The target was an HPt domain-containing protein.

Target sequence: MTGTPTKSEPLCSLLGEDPELRDIVELFVEEMAERISSLLDGLNGSDWEGLRRRAHQLKGAAGSYGFPPITDSASRLEEAIRKSHPEGEIRRLVEELVDLCGRAQAAP

Starting nanobody (VHH) sequence: EVQLVESGGGLVQAGGSLRLSCAASGSLSNVLQMGWYRQAPGKQRVVVASIDQDGDALYSNSVKGRFTISRDNAKNTVYLQMNSLKPEDTAVYYCWLLQNYKSLYWGQGTQVTVSS

Predicted structure:
Amino acid sequence: MTGTPTKSEPLCSLLGEDPELRDIVELFVEEMAERISSLLDGLNGSDWEGLRRRAHQLKGAAGSYGFPPITDSASRLEEAIRKSHPEGEIRRLVEELVDLCGRAQAAP
Amino acid sequence: EVQLVESGGGLVQAGGSLRLSCAASGSLSNVLQMGWYRQAPGKQRVVVASIDQDGDALYSNSVKGRFTISRDNAKNTVYLQMNSLKPEDTAVYYCWLLQNYKSLYWGQGTQVTVSS
Repeated sequence: MTGTPTKSEPLCSLLGEDPELRDIVELFVEEMAERISSLLDGLNGSDWEGLRRRAHQLKGAAGSYGFPPITDSASRLEEAIRKSHPEGEIRRLVEELVDLCGRAQAAP
Repeated sequence: EVQLVESGGGLVQAGGSLRLSCAASGSLSNVLQMGWYRQAPGKQRVVVASIDQDGDALYSNSVKGRFTISRDNAKNTVYLQMNSLKPEDTAVYYCWLLQNYKSLYWGQGTQVTVSS
């Protein structure tokens, strides 16, 4: 055991500064726990095509709800699966994406 | 300027169905989402459903399984099919449209009244 993990900061939507937009983004954020669970299930079951589909869907949805870092991470995961990268790299990318999704909020 | 015109509201018995429509016109550009809010008497507006430009729909927990949102991009129109209506669904339903990541527009609202 070597170090204390760095503090994870919330990832706030680009749409969240407007109080009227916050409720719309909150619908997406509320779905996040289910999306995280689905990604982890796909990884643990070695369902690479299912993982690719979920990453593709998340890439589009996160962009629409104002979360570019999630879009970028999901895109890298989708590409890694499409190009048959090593399982260790796919696992790392899933864990990165899950971490970003777990920090998502509509507003600070 | 964007205009949103809702239709389809009315009075219905509990257990019944209604279909709301909302047509958008005017200076439409990069429409990200359309959706519905509702406001019950004496309460704040709450989100009901949204649908993005790819057709991905999200619903509040209170309406999941009973309401379906859909979108016709060619007509810039959003629909809300409301089934299994309950008295607590009584509200003014407002269409909304978000474009260009910051421009949120609202319709005038349409009354839905569900009698027991």

No experiment stands behind these structures or binding outcomes; all are predictions.

## Design 1: L58Y

The binder edit L58Y, in CDR2 (numbered sequentially along the chain, not by an antibody scheme), lowered computed binding. L58 had rested against target L27, F28, E31 and Y65. The variant could not be placed reliably, so the tyrosine's contacts were unknown. The starting nanobody remained the parent.

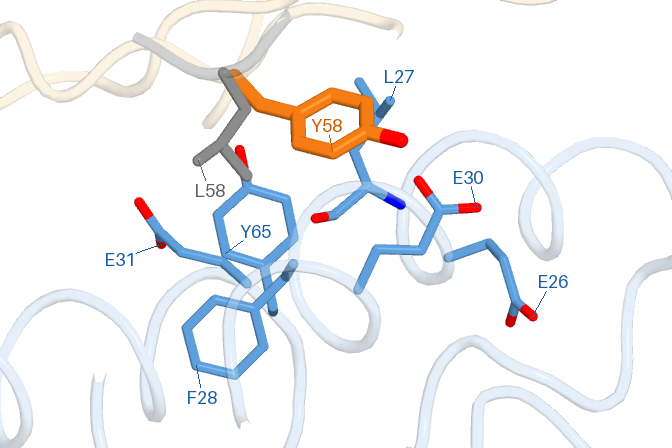
L58Y laid onto the parent's pose near target L27, F28, E31 and Y65, with the old side chain gray, the new one orange and target residues blue. These views use one predicted model apiece and draw its polar contacts as dashes; the text follows the consensus of the predictions, so the two can differ.

## Design 2: Q33I

With Q33I in CDR1, computed binding went up sharply. The glutamine had hydrogen-bonded to the backbone of target S64 and leaned on target Y65. Isoleucine gave up the bond and sat against both residues, suggesting that nonpolar contact beside the tyrosine ring was worth more than the polar link. This design became the parent.

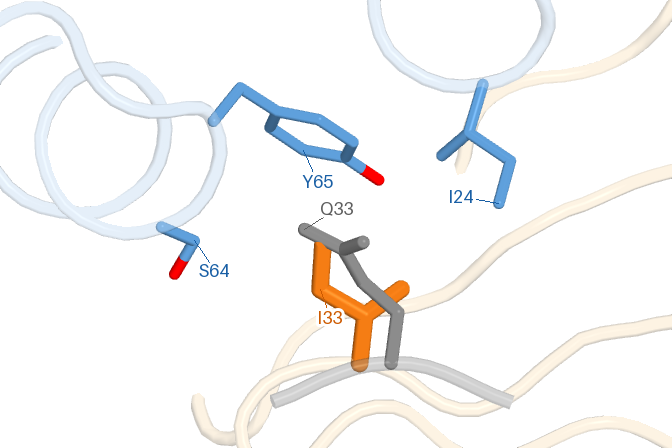
Q33I beside target I24, S64 and Y65.

## Design 3: L58V and Y101P

Together, L58V in CDR2 and Y101P in CDR3 were predicted to boost binding. Valine kept contact with target L27, F28 and E31 but no longer reached Y65. Binder Y101 had only grazed target L15 and G63, and proline made no lasting contact.

Elsewhere, binder K64 gained a salt bridge to target E34, and binder K102 and L104 met target L15 and I24, respectively, while binder D52 left target S64. Neither edit could be credited alone, and both were carried into the new parent.

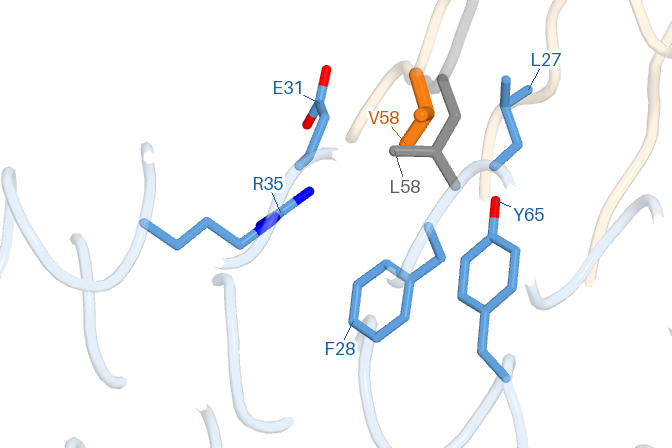
L58V among target L27, F28, E31, R35 and Y65.

## Design 4: I33L

Computed binding rose with I33L in CDR1. Leucine touched target S64 and Y65, as isoleucine had, and binder S50 now also nestled against that tyrosine. The two side chains are the same size but branch at different points, so the gain probably came from shape. This design took over as the parent.

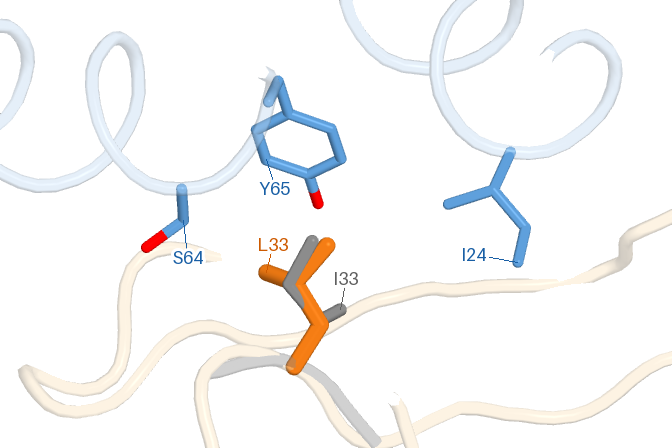
I33L next to target I24, S64 and Y65.

## Design 5: W96L and L104F

The CDR3 edits W96L and L104F left computed binding about level. Binder W96 had lain against target I24, whereas the smaller leucine only brushed L21 and I24. Phenylalanine at binder position 104 kept target E20 and L21 and traded I24 for D18.

Binder L32 and S50 gained contact with target S64 and I24, respectively, and binder W106 hydrogen-bonded to target E20. However, binder K64 lost its salt bridge to target E31, and binder L98 left target L21. The gains and losses may have cancelled. The parent was kept.

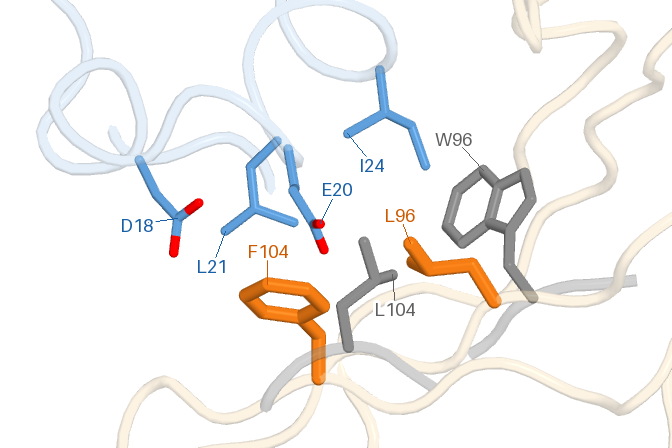
W96L and L104F with target D18, E20, L21 and I24.

## Design 6: V58W

V58W in CDR2 was predicted to diminish binding greatly. Tryptophan retained valine's contacts with target L27, F28 and E31 and extended to R35, A61 and Y65. Binder R45, D56 and A57 also found new contacts.

In exchange, binder D52 lost its hydrogen bond to the backbone of target A61, binder D56 left that alanine, and binder S50 no longer pressed against target Y65. The bulky ring probably displaced CDR2 from a better fit, despite reaching more of the target. The edit was dropped.

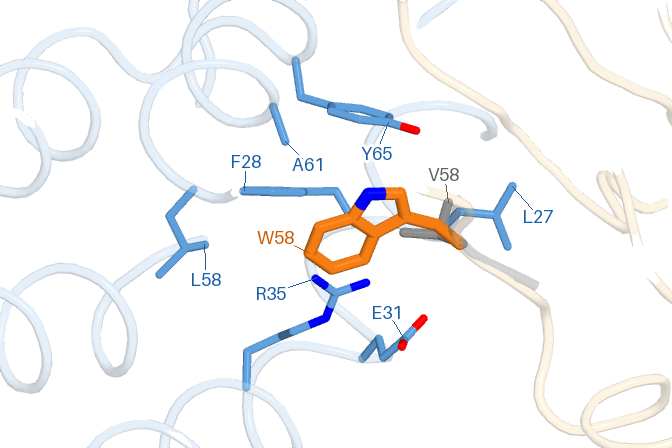
V58W amid target L27, F28, E31, R35, A61 and Y65.

## Design 7: L32V

L32V in CDR1 made little difference to computed binding. Leucine had skimmed target S64, and valine met it more fully, but that contact appeared to add little. The parent stayed the same.

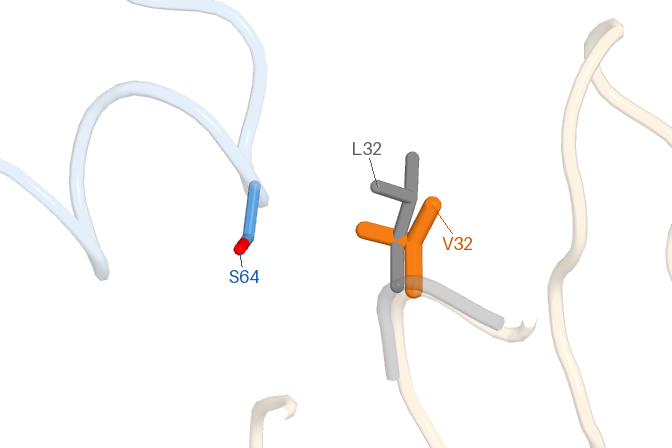
L32V beside target S64.

## Design 8: L33M

Computed binding went down with L33M in CDR1. Methionine kept target S64 and Y65 and also reached I24, while binder S50 lost its snug fit against target Y65. A longer, more flexible chain may have suited this spot less well than leucine, although both are hydrophobic. The parent kept L33.

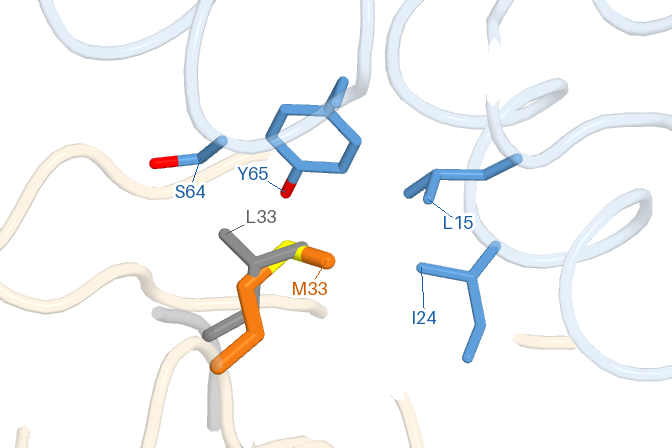
L33M with target L15, I24, S64 and Y65.

## Design 9: L98D

The CDR3 edit L98D was predicted to diminish binding. Both side chains touched target L21, but aspartate put a charge against that nonpolar residue, probably shedding water without a compensating partner. Binder S50 also stopped resting against target Y65. The edit was not retained.

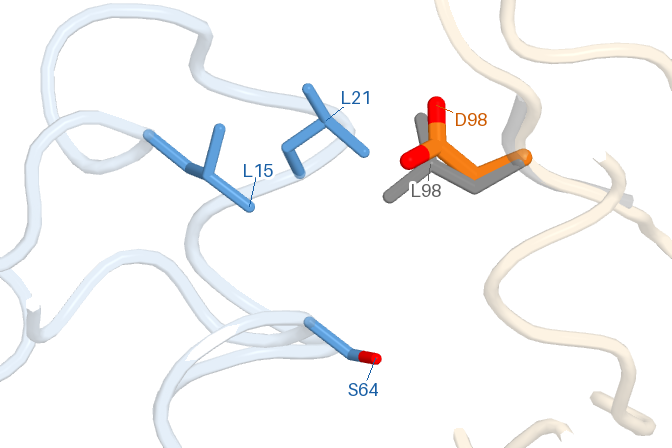
L98D near target L15, L21 and S64.

## Design 10: L104N

After L104N in CDR3, computed binding held roughly steady. Leucine had spanned target E20, L21 and I24, while asparagine reached only L21. Binder V47 lost target I24, and binder S50 shifted its close contact from target Y65 to I24. The contacts did not explain why these losses cost so little. The parent was unchanged.

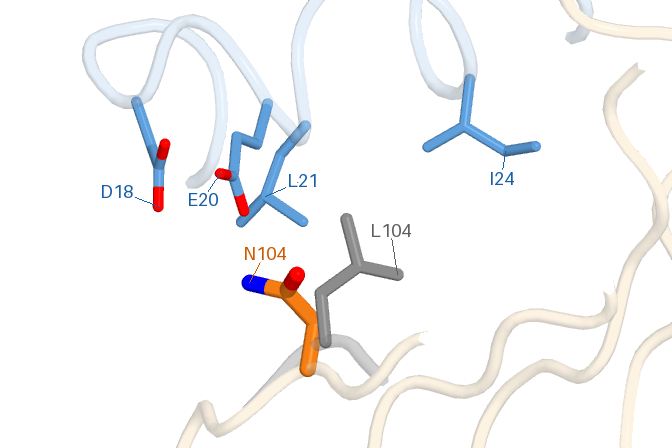
L104N alongside target D18, E20, L21 and I24.

## Design 11: L32T and L33T

Pairing L32T with L33T in CDR1 brought computed binding down. Binder T32 met target S64 more fully than leucine had, but binder T33 lost S64 and kept only Y65. Binder S50 eased away from that tyrosine too. A smaller, more polar residue at position 33 was a plausible cause, though the edits were not separated. Neither was kept.

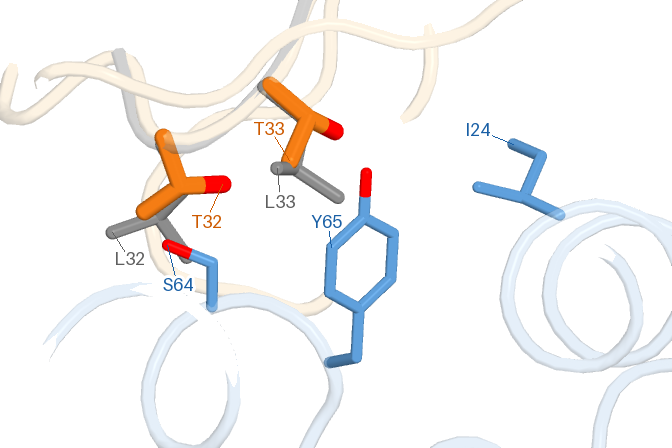
L32T and L33T with target I24, S64 and Y65.

## Design 12: D52G

D52G in CDR2 reduced computed binding. Aspartate had hydrogen-bonded to the backbone of target A61, and glycine had no persistent contact. The missing bond was the likely cost, perhaps along with a looser loop. The parent retained D52.

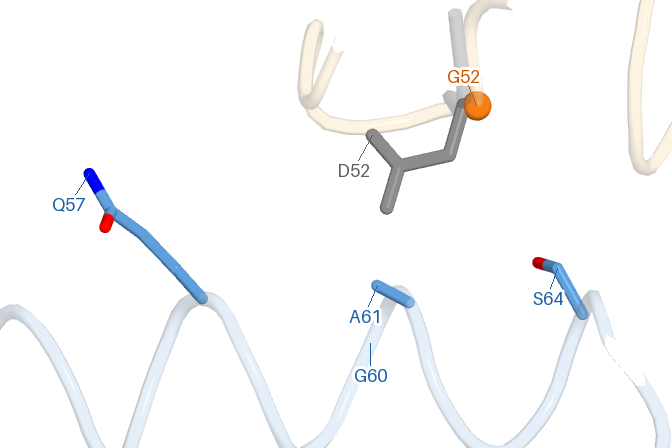
D52G near target Q57, G60, A61 and S64.

## Design 13: V58S

Computed binding was essentially unchanged by V58S in CDR2. Valine had lain against target L27, F28 and E31. Serine kept L27, lost F28 and hydrogen-bonded to E31, so the polar link may have offset the lost nonpolar contact. Valine stayed in the parent.

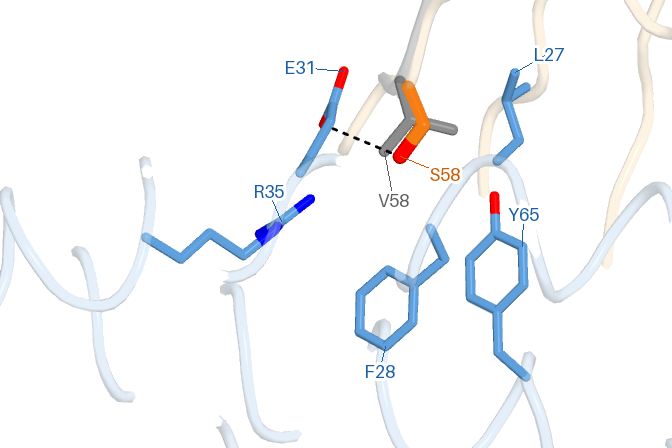
V58S among target L27, F28, E31, R35 and Y65.

## Design 14: L32A

The CDR1 edit L32A was predicted to leave binding much as it was. Alanine, like leucine, made only glancing contact with target S64, suggesting that the longer chain had contributed little. The edit was not carried forward.

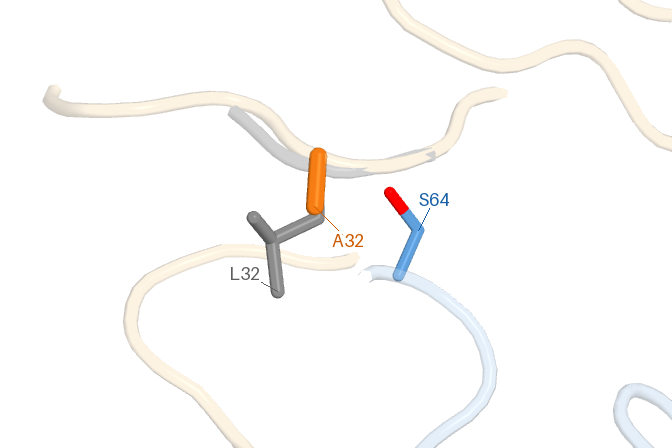
L32A next to target S64.

## Design 15: V58H and W96Y

With V58H in CDR2 and W96Y in CDR3, computed binding fell steeply. Histidine kept target L27, F28 and E31, added Y65 and hydrogen-bonded to E31. Binder Y96 touched target I24, as tryptophan had.

Binder D52 and D56, however, lost their hold on target A61, and binder K64 lost its salt bridge to target E31. The losses at A61 echoed V58W and pointed to crowding by a ring at position 58, although W96Y could have contributed. Both edits were discarded.

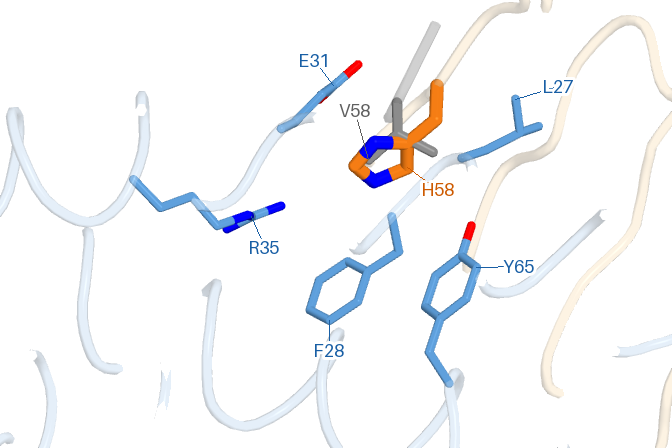
V58H with target L27, F28, E31, R35 and Y65.

## Design 16: L32Y

L32Y in CDR1 scarcely moved computed binding. Tyrosine lay against target S64, which leucine had only grazed. Since alanine and valine had fared similarly, this position probably sat at the rim of the interface with room to spare. The parent stood.

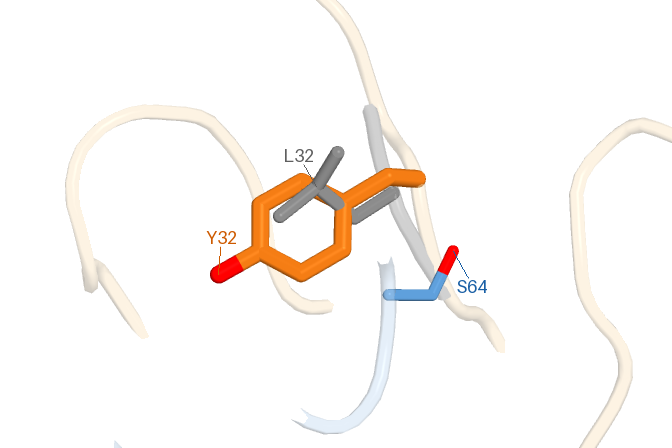
L32Y alongside target S64.

## Design 17: L33F and D54E

Combining L33F in CDR1 with D54E in CDR2 sent computed binding far down. Phenylalanine still touched target S64 and Y65. Binder D54 had brushed target H56, and glutamate found no stable partner.

Binder V47 and S50 lost close contact with target I24 and Y65, respectively, and the hydrogen bond from binder D52 to target A61 disappeared. The larger ring may have pushed the surfaces apart, but its effect was not isolated from D54E. Neither edit was adopted.

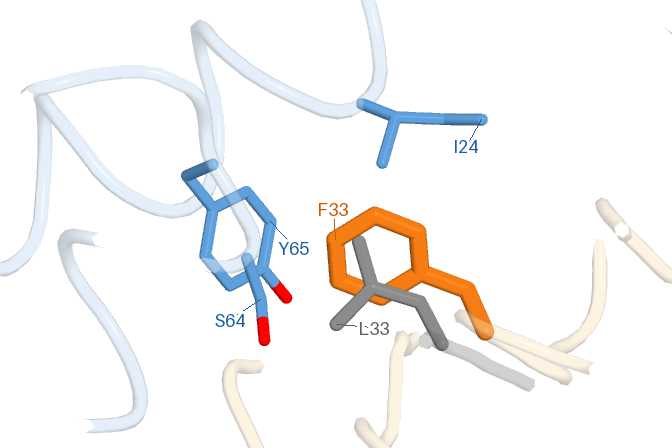
L33F beside target I24, S64 and Y65.

## Design 18: D56N

D56N in CDR2 was predicted to diminish binding. Aspartate had formed a salt bridge with target R35 and rested on A61, whereas asparagine only skimmed Q57 and A61. Because the side chains are similar in size, the lost negative charge was the likeliest explanation. The parent kept D56.

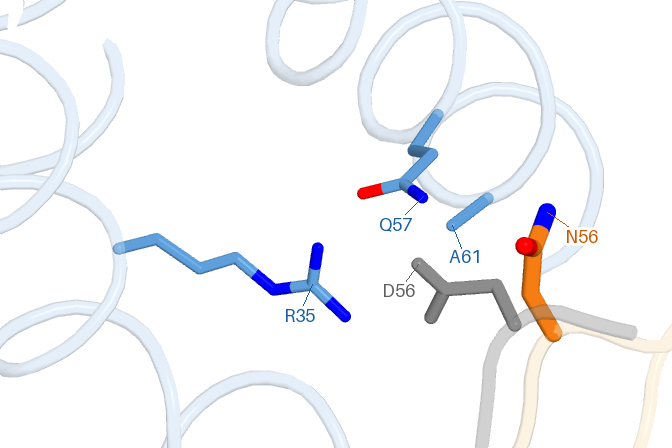
D56N near target R35, Q57 and A61.

## The final design

Design 4 was the best overall. It differed from the start by Q33L, L58V and Y101P, its computed binding was far higher, and its interface was predicted with confidence.

Final sequence: EVQLVESGGGLVQAGGSLRLSCAASGSLSNVLLMGWYRQAPGKQRVVVASIDQDGDAVYSNSVKGRFTISRDNAKNTVYLQMNSLKPEDTAVYYCWLLQNPKSLYWGQGTQVTVSS

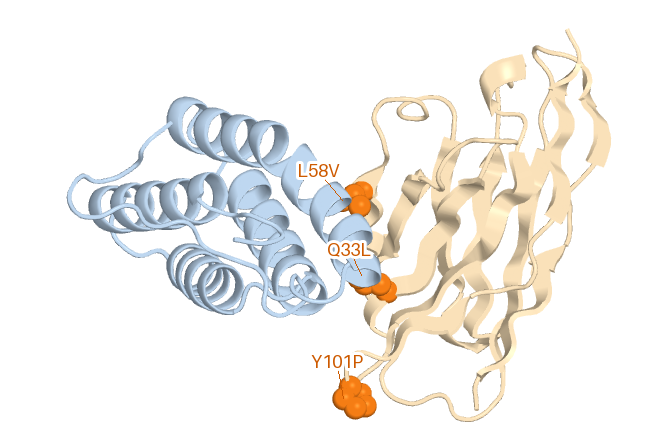
The whole final complex, with the target pale blue, the binder pale orange and the side chains changed by Q33L, L58V and Y101P as orange spheres.

## What this target wants from a binder

The predictions favored a medium-sized, branched hydrophobic residue at binder position 33, against target S64 and Y65. Leucine did best, ahead of isoleucine and methionine, and glutamine trailed isoleucine by far. Threonine and phenylalanine each lost ground, though only in paired edits.

At binder position 58, facing target L27, F28 and E31, they favored a small side chain, with valine and serine about equal. Rings were best avoided: every design with tyrosine, tryptophan or histidine there had lower computed binding, even when the ring reached more of the target.

The predictions also favored keeping binder D52 for its hydrogen bond to the backbone of target A61, binder D56 for its salt bridge to target R35, and nonpolar binder L98 rather than an acid against target L21. Binder V47 and W96 covered target I24, and binder K64 paired with target E31 and E34, though no single edit tested those roles.

Binder positions 32 and 104 tolerated change without a predicted gain. Overall, the predictions favored closely fitting nonpolar side chains that left the polar links of CDR2 intact.